The target is the DUF4830 domain-containing protein from Bacillus shivajii.

Target sequence: MRKISFLIFVSFIFIIGCQDREREGIPFPKEHENYLSSYGWDIRYSHSKVYFNYQETDKSIVHNQLNEHQKYVQEKKENANIDLTPYLDEPILQRGYIVETGSLNYDWIQAYVYEADDEMIGGYLVLYRKDKNDGVPVEIPLLDYQDLVG

Starting binder: MTKYETVVERKKEGNKIHYRFTFKRSPNSKPFIELEIYFPKEDDEPSLRISKYLLKEILKLLLV

The predicted pose of the binder on its target:
Amino acid sequence: MRKISFLIFVSFIFIIGCQDREREGIPFPKEHENYLSSYGWDIRYSHSKVYFNYQETDKSIVHNQLNEHQKYVQEKKENANIDLTPYLDEPILQRGYIVETGSLNYDWIQAYVYEADDEMIGGYLVLYRKDKNDGVPVEIPLLDYQDLVG
Amino acid sequence: MTKYETVVERKKEGNKIHYRFTFKRSPNSKPFIELEIYFPKEDDEPSLRISKYLLKEILKLLLV
């Protein structure tokens, strides 16, 4: 039957589940921290959590609302190299993070990570420098920190 | 004319502020967008610019 490992598993989760890094912002999973760290990005804090429930709008969607969601999906594909299309039949979670800029010449850098049904879809970056692009942040695909240093 | 119901919850813990926005098509529908935003302190310039970017993205999805 179920042997063994529930006690060890519960103890392990308890130990891992205690997140005290910064303690600021919205709680976030270790998996997202590991994911961004694998590209060289250190999370300062999570500033946002968004659920998108496209299926909950299907009864009231007029053609314009559907078009805007399709535009959003297309923009993430083009600007962020993230294809949300396979996941539109279920809730999509997006978490937003501010990350350490290190030696990069930006005022701030954000990272966004999408997941659906506990599956990580992907992430992207938003770069801001007040003297560039008329102060409008720029979306780019998730790149290694070292590639931005350049 | 697009109509939706917005529920806003605000919680302040010292200088830290959490917002939760819930957008529904009607009072009885499930939310189609739920948004939580955190501010580490009031009037922090980076936090304000983060909020502007995120809200611009969400507003595109709401205004149509």

None of these binders has been made or assayed, so every structure and every effect on binding is a prediction.

## Step 1: I37M

Binder I37, on strand 3, only grazes target H47. With methionine there, the design comes out ahead in the prediction and becomes the parent, the design on which further swaps are made. M37 lightly touches target I26, H47 and S48, while binder E45 settles against target W108 and binder Y38 loses its packing with target H47. The flexible side chain may help the binder seat itself, since its own contacts seem too slight to explain the gain.

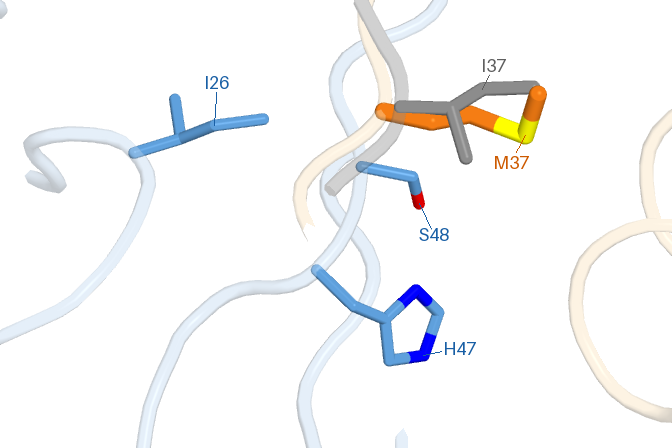
I37M near target I26, H47 and S48, with the old binder overlaid on the new pose, the old side chain gray, the new one orange and target residues blue. The close-ups each come from a single predicted structure, whose polar contacts are dashed; the text follows the consensus of the predictions, so the two can differ.

## Step 2: F39R+E45F

Binder F39, on strand 3, rests against target H47, and binder E45, in the helix, lies against target W108 and hydrogen-bonds to Y128. The prediction puts this pair far behind the parent. Neither new residue keeps a steady contact, and the binder adopts a different pose. Losing both footholds may be responsible, though the swaps cannot be judged separately.

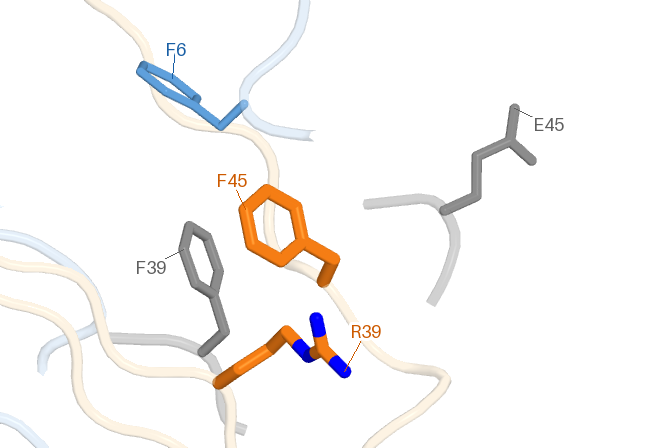
F39R+E45F with target F6, the old binder overlaid on the new pose.

## Step 3: E57R

In the binder's helix, E57 forms a salt bridge with target K76 but sits near the negative charge of target E139. Reversing its charge leaves the design about level with the parent, which is retained. R57 lies against target Y72 and hydrogen-bonds to it, and the pose shifts. Relief from repulsion may roughly offset the lost salt bridge.

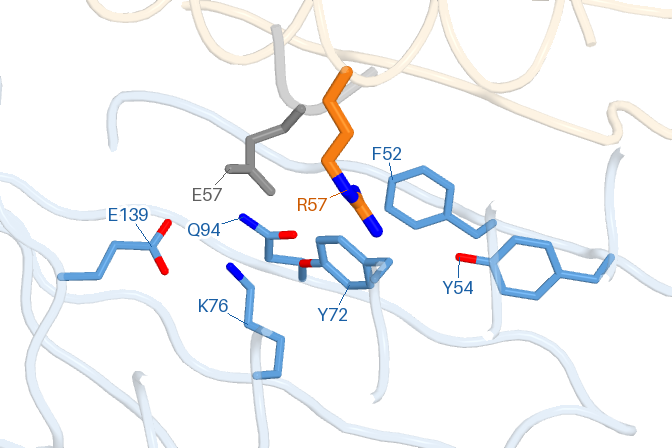
E57R among target F52, Y54, Y72, K76, Q94 and E139.

## Step 4: F32K+E34I

Both positions lie on binder strand 3, where F32 makes a backbone hydrogen bond with target N53 and touches target E56. Binder E34 pairs its backbone with target Y51 and also leans on that residue. This design comes out ahead in the prediction and is the new parent.

The backbone bonds persist, and I34 still rests on Y51. Nearby, binder I33 meets target F52, binder E36 forms a salt bridge with target K49, and binder Y38 regains its packing with target H47. Isoleucine favors strands and may steady the pairing, while lysine may suit the nearby acidic E56 of the target, but neither swap can be credited alone.

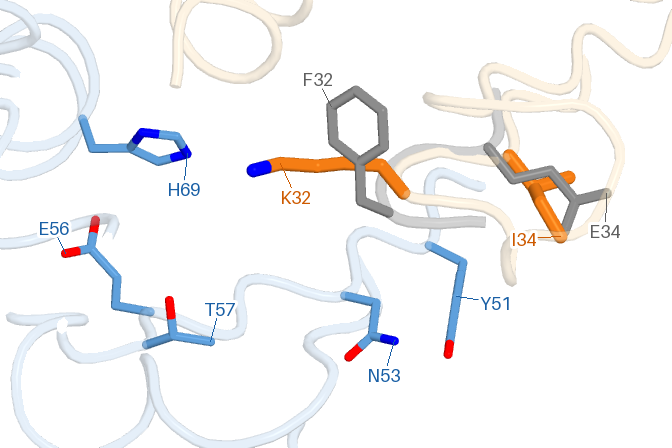
F32K+E34I beside target Y51, N53, E56, T57 and H69.

## Step 5: I50V+L61I

On the helix, binder I50 nestles against target H47, I98 and Q110, while binder L61 touches target F52 and Y72 and hydrogen-bonds through its backbone to H69. The predicted result is about even, so the parent stays. The shorter V50 no longer reaches target I98, whereas I61 picks up target Y54. The changes may each be minor, or they may cancel.

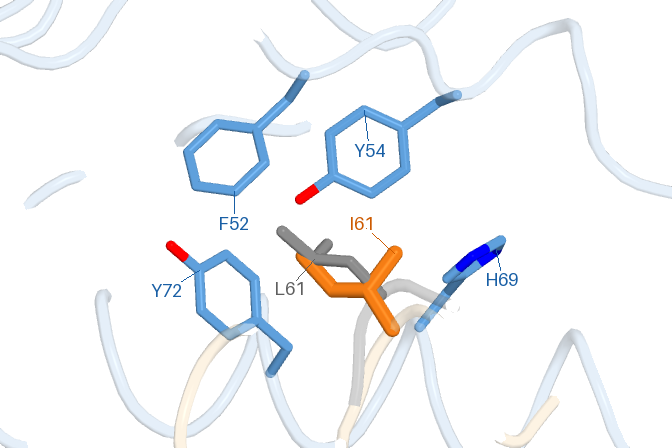
L61I with target F52, Y54, H69 and Y72.

## Step 6: K24R+P31A

Binder K24, on strand 2, has no lasting contact with the target, and the loop residue P31 only brushes target Y51 and N53. The variant comes out neither ahead nor behind and is set aside. R24 still finds no steady partner, and A31 adds only a faint contact with target E56. Both positions probably contribute little to the interface.

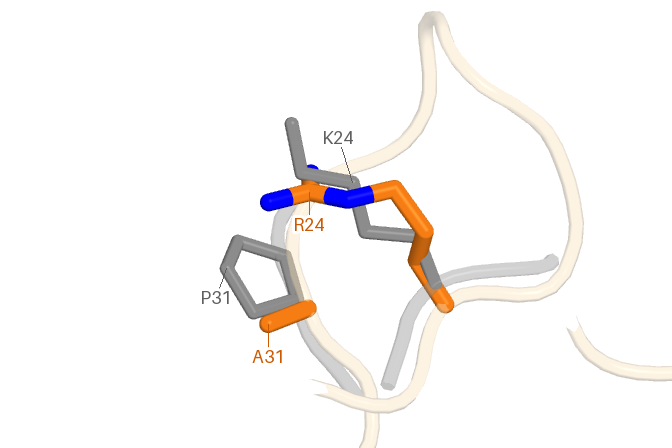
K24R+P31A, with no target residue near enough to show.

## Step 7: P40Y+I50V

Binder P40 sits in a loop against target Y45, and binder I50 contacts target H47, I98 and Q110. Together the swaps fall far behind in the prediction. The binder cannot be placed reliably, so there are no contacts to explain the loss. Because I50V is tolerated in step 5, suspicion falls on P40Y or on the combination.

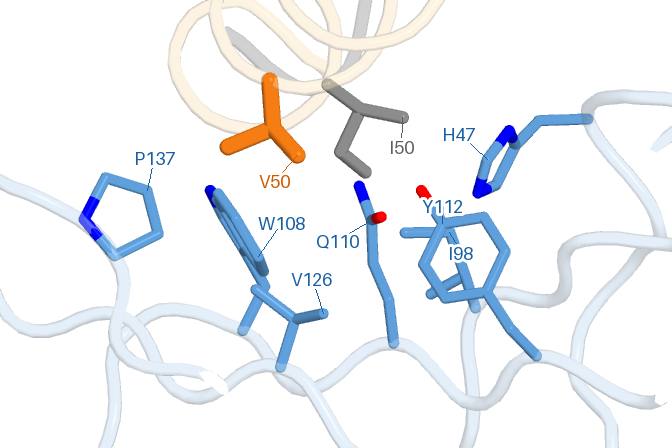
I50V with target H47, I98, W108, Q110, Y112, V126 and P137.

## Step 8: M37L+P40Y

Binder M37 lightly touches target I26 and H47, and binder P40 rests on target Y45. This design comes out behind the parent. L37 remains a marginal contact, while Y40 spreads over target E24, G25 and Y45 and hydrogen-bonds to the backbones of I26 and S46. However, binder K16 and Y38 both lose hold of target E24. The tyrosine may displace interactions more useful than those it adds, although the loss of methionine could also matter.

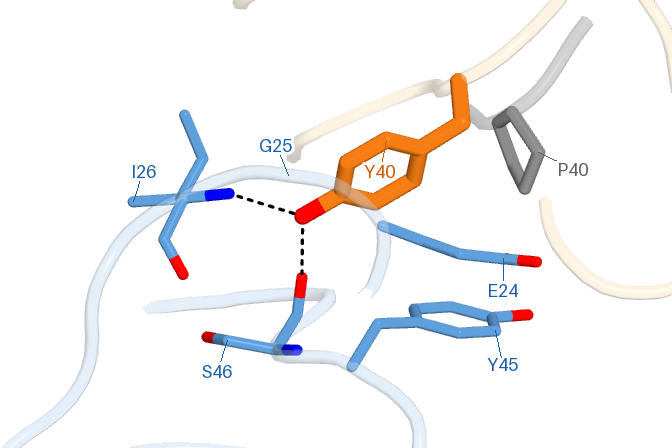
P40Y beside target E24, G25, I26, Y45 and S46.

## Step 9: L35S+D44Y

On binder strand 3, L35 skims target K49 and V50, while the binder's loop residue D44 has no steady target partner. In the prediction, the pair lands far behind. S35 is just as lightly engaged and Y44 finds no partner, but two salt bridges disappear: binder K16 to target E24, and binder E36 to target K49. One possibility is that small, polar serine supports the pairing strand less well than leucine, though D44Y may share the blame.

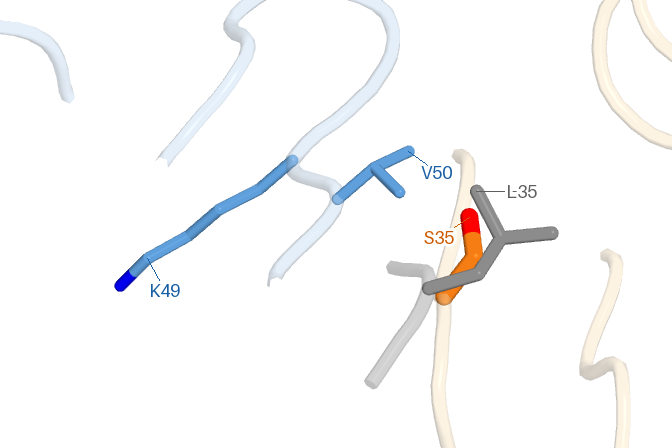
L35S next to target K49 and V50.

## Step 10: H18Y+I34K

Binder H18, on strand 2, just reaches target G25, and binder I34 pairs with and leans on target Y51. The design comes out about level, leaving the parent in place. Y18 and K34 preserve those contacts, though the salt bridges to target E24 and K49 are lost. Position 34 probably tolerates varied side chains because its hydrogen bond uses the backbone. The result also suggests that losing those bridges does not alone explain step 9.

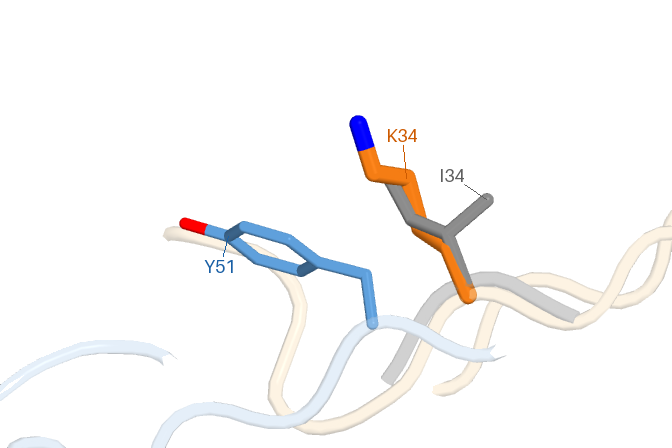
I34K against target Y51.

## Step 11: L61I

Binder L61, which lies against target F52 and Y72 and bonds to H69, now changes on its own. The prediction is essentially unchanged, and the swap is not kept. I61 fits among target F52, Y54, H69 and Y72, an aromatic patch that appears to accept either branched hydrophobic residue. By comparison with step 5, I50V also seems nearly neutral in this background.

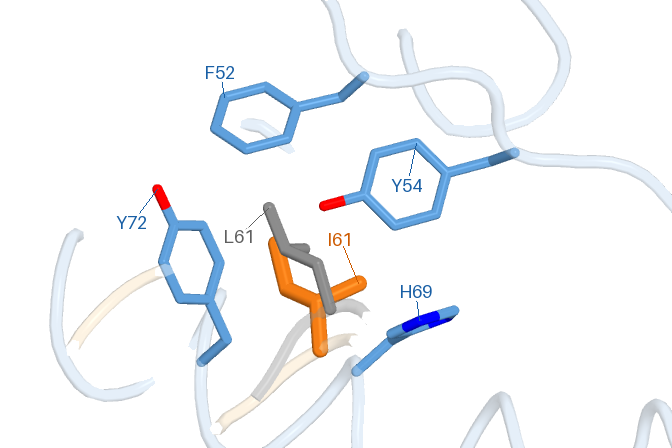
L61I amid target F52, Y54, H69 and Y72.

## Step 12: P46R+K60R

Near the start of the binder's helix, P46 touches target W108. Farther along, binder K60 lies on target Y72 and forms a salt bridge with E75. The variant draws roughly even with the parent and is not carried forward. R60 keeps the salt bridge, as expected when charge is conserved. R46 touches target I98 and W108 and hydrogen-bonds to Y45, but the nearby positive charge of target R44 may offset the added contacts.

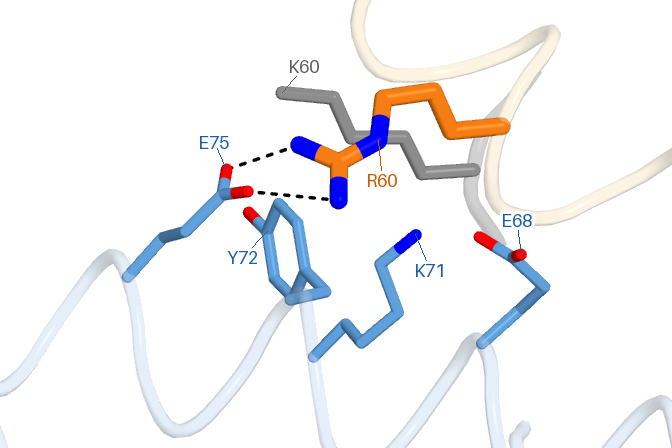
K60R near target E68, K71, Y72 and E75.

## Step 13: K16Y

From binder strand 2, K16 makes a salt bridge with target E24. Tyrosine here puts the design behind in the prediction. Y16 touches E24 but cannot complement its charge, the pose shifts, and binder Y38 loses its own hydrogen bond and packing with E24. The lysine probably helps hold this target loop where Y38 can engage it.

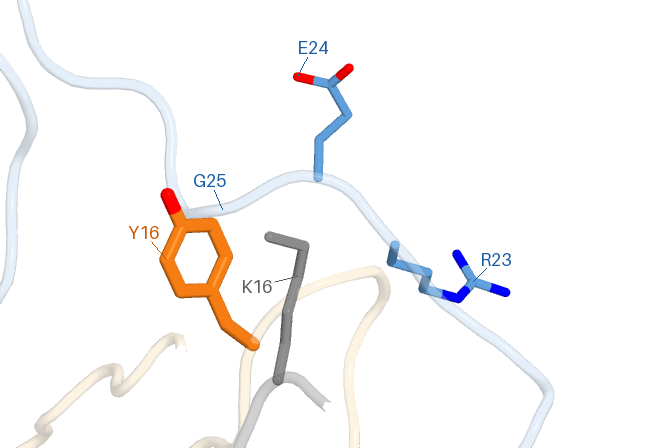
K16Y by target R23, E24 and G25, with the old binder overlaid on the new pose.

## Step 14: I33Y+R49D

Binder I33, on strand 3, contacts target F52. In the helix, binder R49 lies against target W108 and Y128 and hydrogen-bonds to the latter. These swaps come out far behind the parent. Y33 still touches F52, but D49 keeps only W108. Aspartate lacks arginine's reach and the positive charge that suits aromatic rings, which plausibly explains the loss, though the extra bulk at position 33 may contribute.

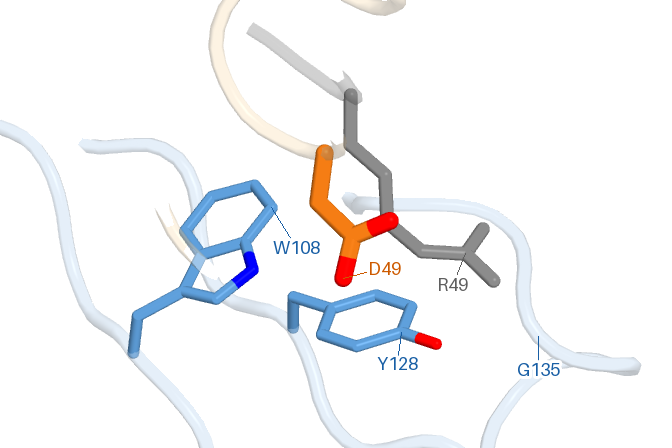
R49D with target W108, Y128 and G135.

## Step 15: P46I

Binder P46 meets target W108 from the first turn of the helix. With isoleucine, the prediction stays about level and the parent is kept. I46 touches the same tryptophan, suggesting that this contact needs some nonpolar surface but not the proline ring in particular.

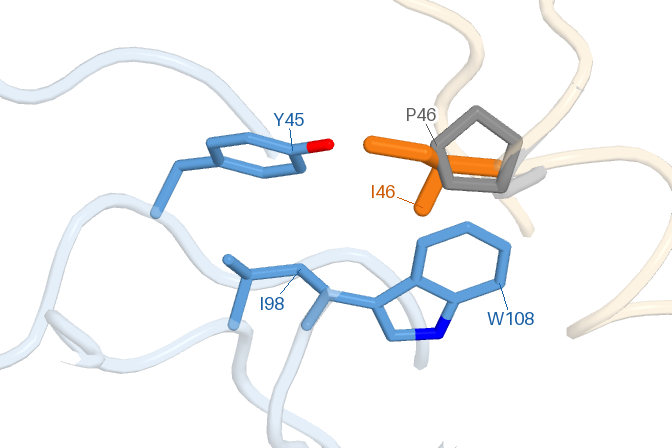
P46I near target Y45, I98 and W108.

## Step 16: E45D

In the current parent, E45 at the start of the helix makes only glancing contact with target W108. Shortening it by one carbon sends the design far behind in the prediction. D45 has no steady target contact, and binder K16, E57 and L63 lose contacts with target E24, Y72 and E68, respectively. The local contacts do not explain so large a loss. An effect on the helix or its placement is possible, which would also fit the changed pose in step 2.

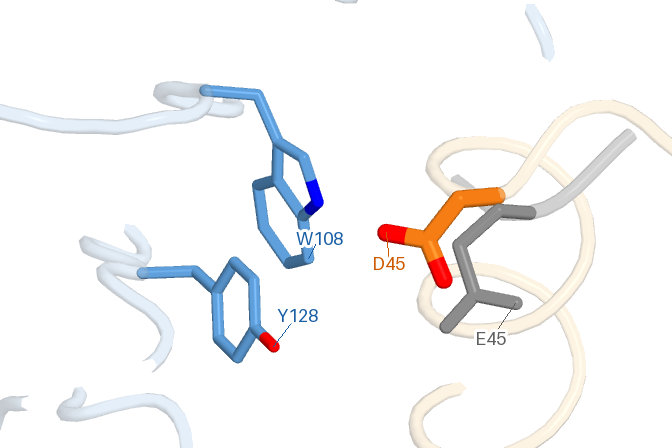
E45D beside target W108 and Y128.

## Step 17: L54F

Midway along the helix, binder L54 sits against target Y112. The phenylalanine variant comes out far behind. F54 reaches target H47, S48 and V50 as well as Y112, but binder E57 and K60 lose their packing with target Y72, and the salt bridge to target E24 breaks. The larger ring may act as a wedge, gaining local contacts at the expense of the overall fit.

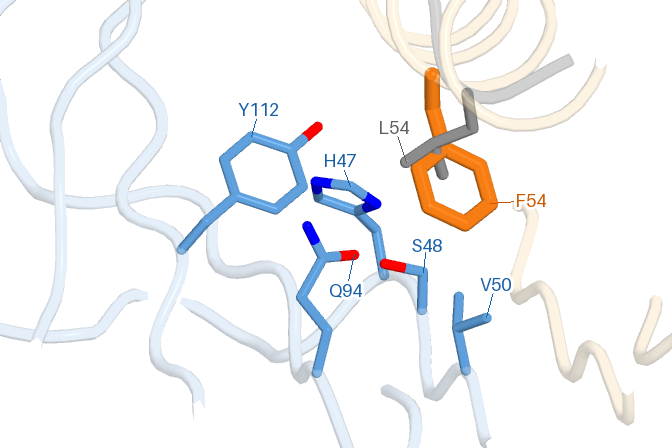
L54F among target H47, S48, V50, Q94 and Y112.

## What the target wants from a binder

The best design is the parent from step 4, carrying F32K+E34I+I37M. It comes out far ahead of the starting binder in the prediction, and its interface is modelled with confidence.

Final binder: MTKYETVVERKKEGNKIHYRFTFKRSPNSKPKIILEMYFPKEDDEPSLRISKYLLKEILKLLLV

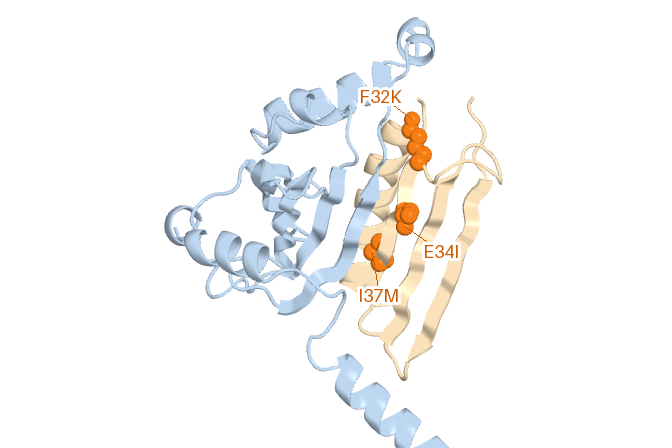
The final complex, with the target pale blue, the binder pale orange and the side chains changed by F32K+E34I+I37M as orange spheres.

The predictions favor a binder strand whose positions 32, 34, 36 and 38 pair with the backbones of target N53, Y51, K49 and H47. Along that strand they prefer methionine at 37 and the combination of K32 and I34, although position 34 also appears to accept lysine. Binder E36 complements target K49, while binder K16 and Y38 together hold target E24.

In the modelled helix, binder R49 offers a long, positive side chain to target W108 and Y128, and binder Y53 lies against target Y112 and V126 while hydrogen-bonding to Y124 and E139. Medium-sized hydrophobic residues suit binder positions 50, 54 and 61, and a positive residue at 60 meets target E75. Binder positions 46 and 57 allow some variety.

The predictions argue most directly against phenylalanine at binder position 54, aspartate at 45 and tyrosine at 16. They also cast doubt on L35S, F39R, P40Y and R49D, though each appears only alongside another swap. Overall, they favor preserving the paired strand and the fit of the helix over adding contacts with bulkier side chains.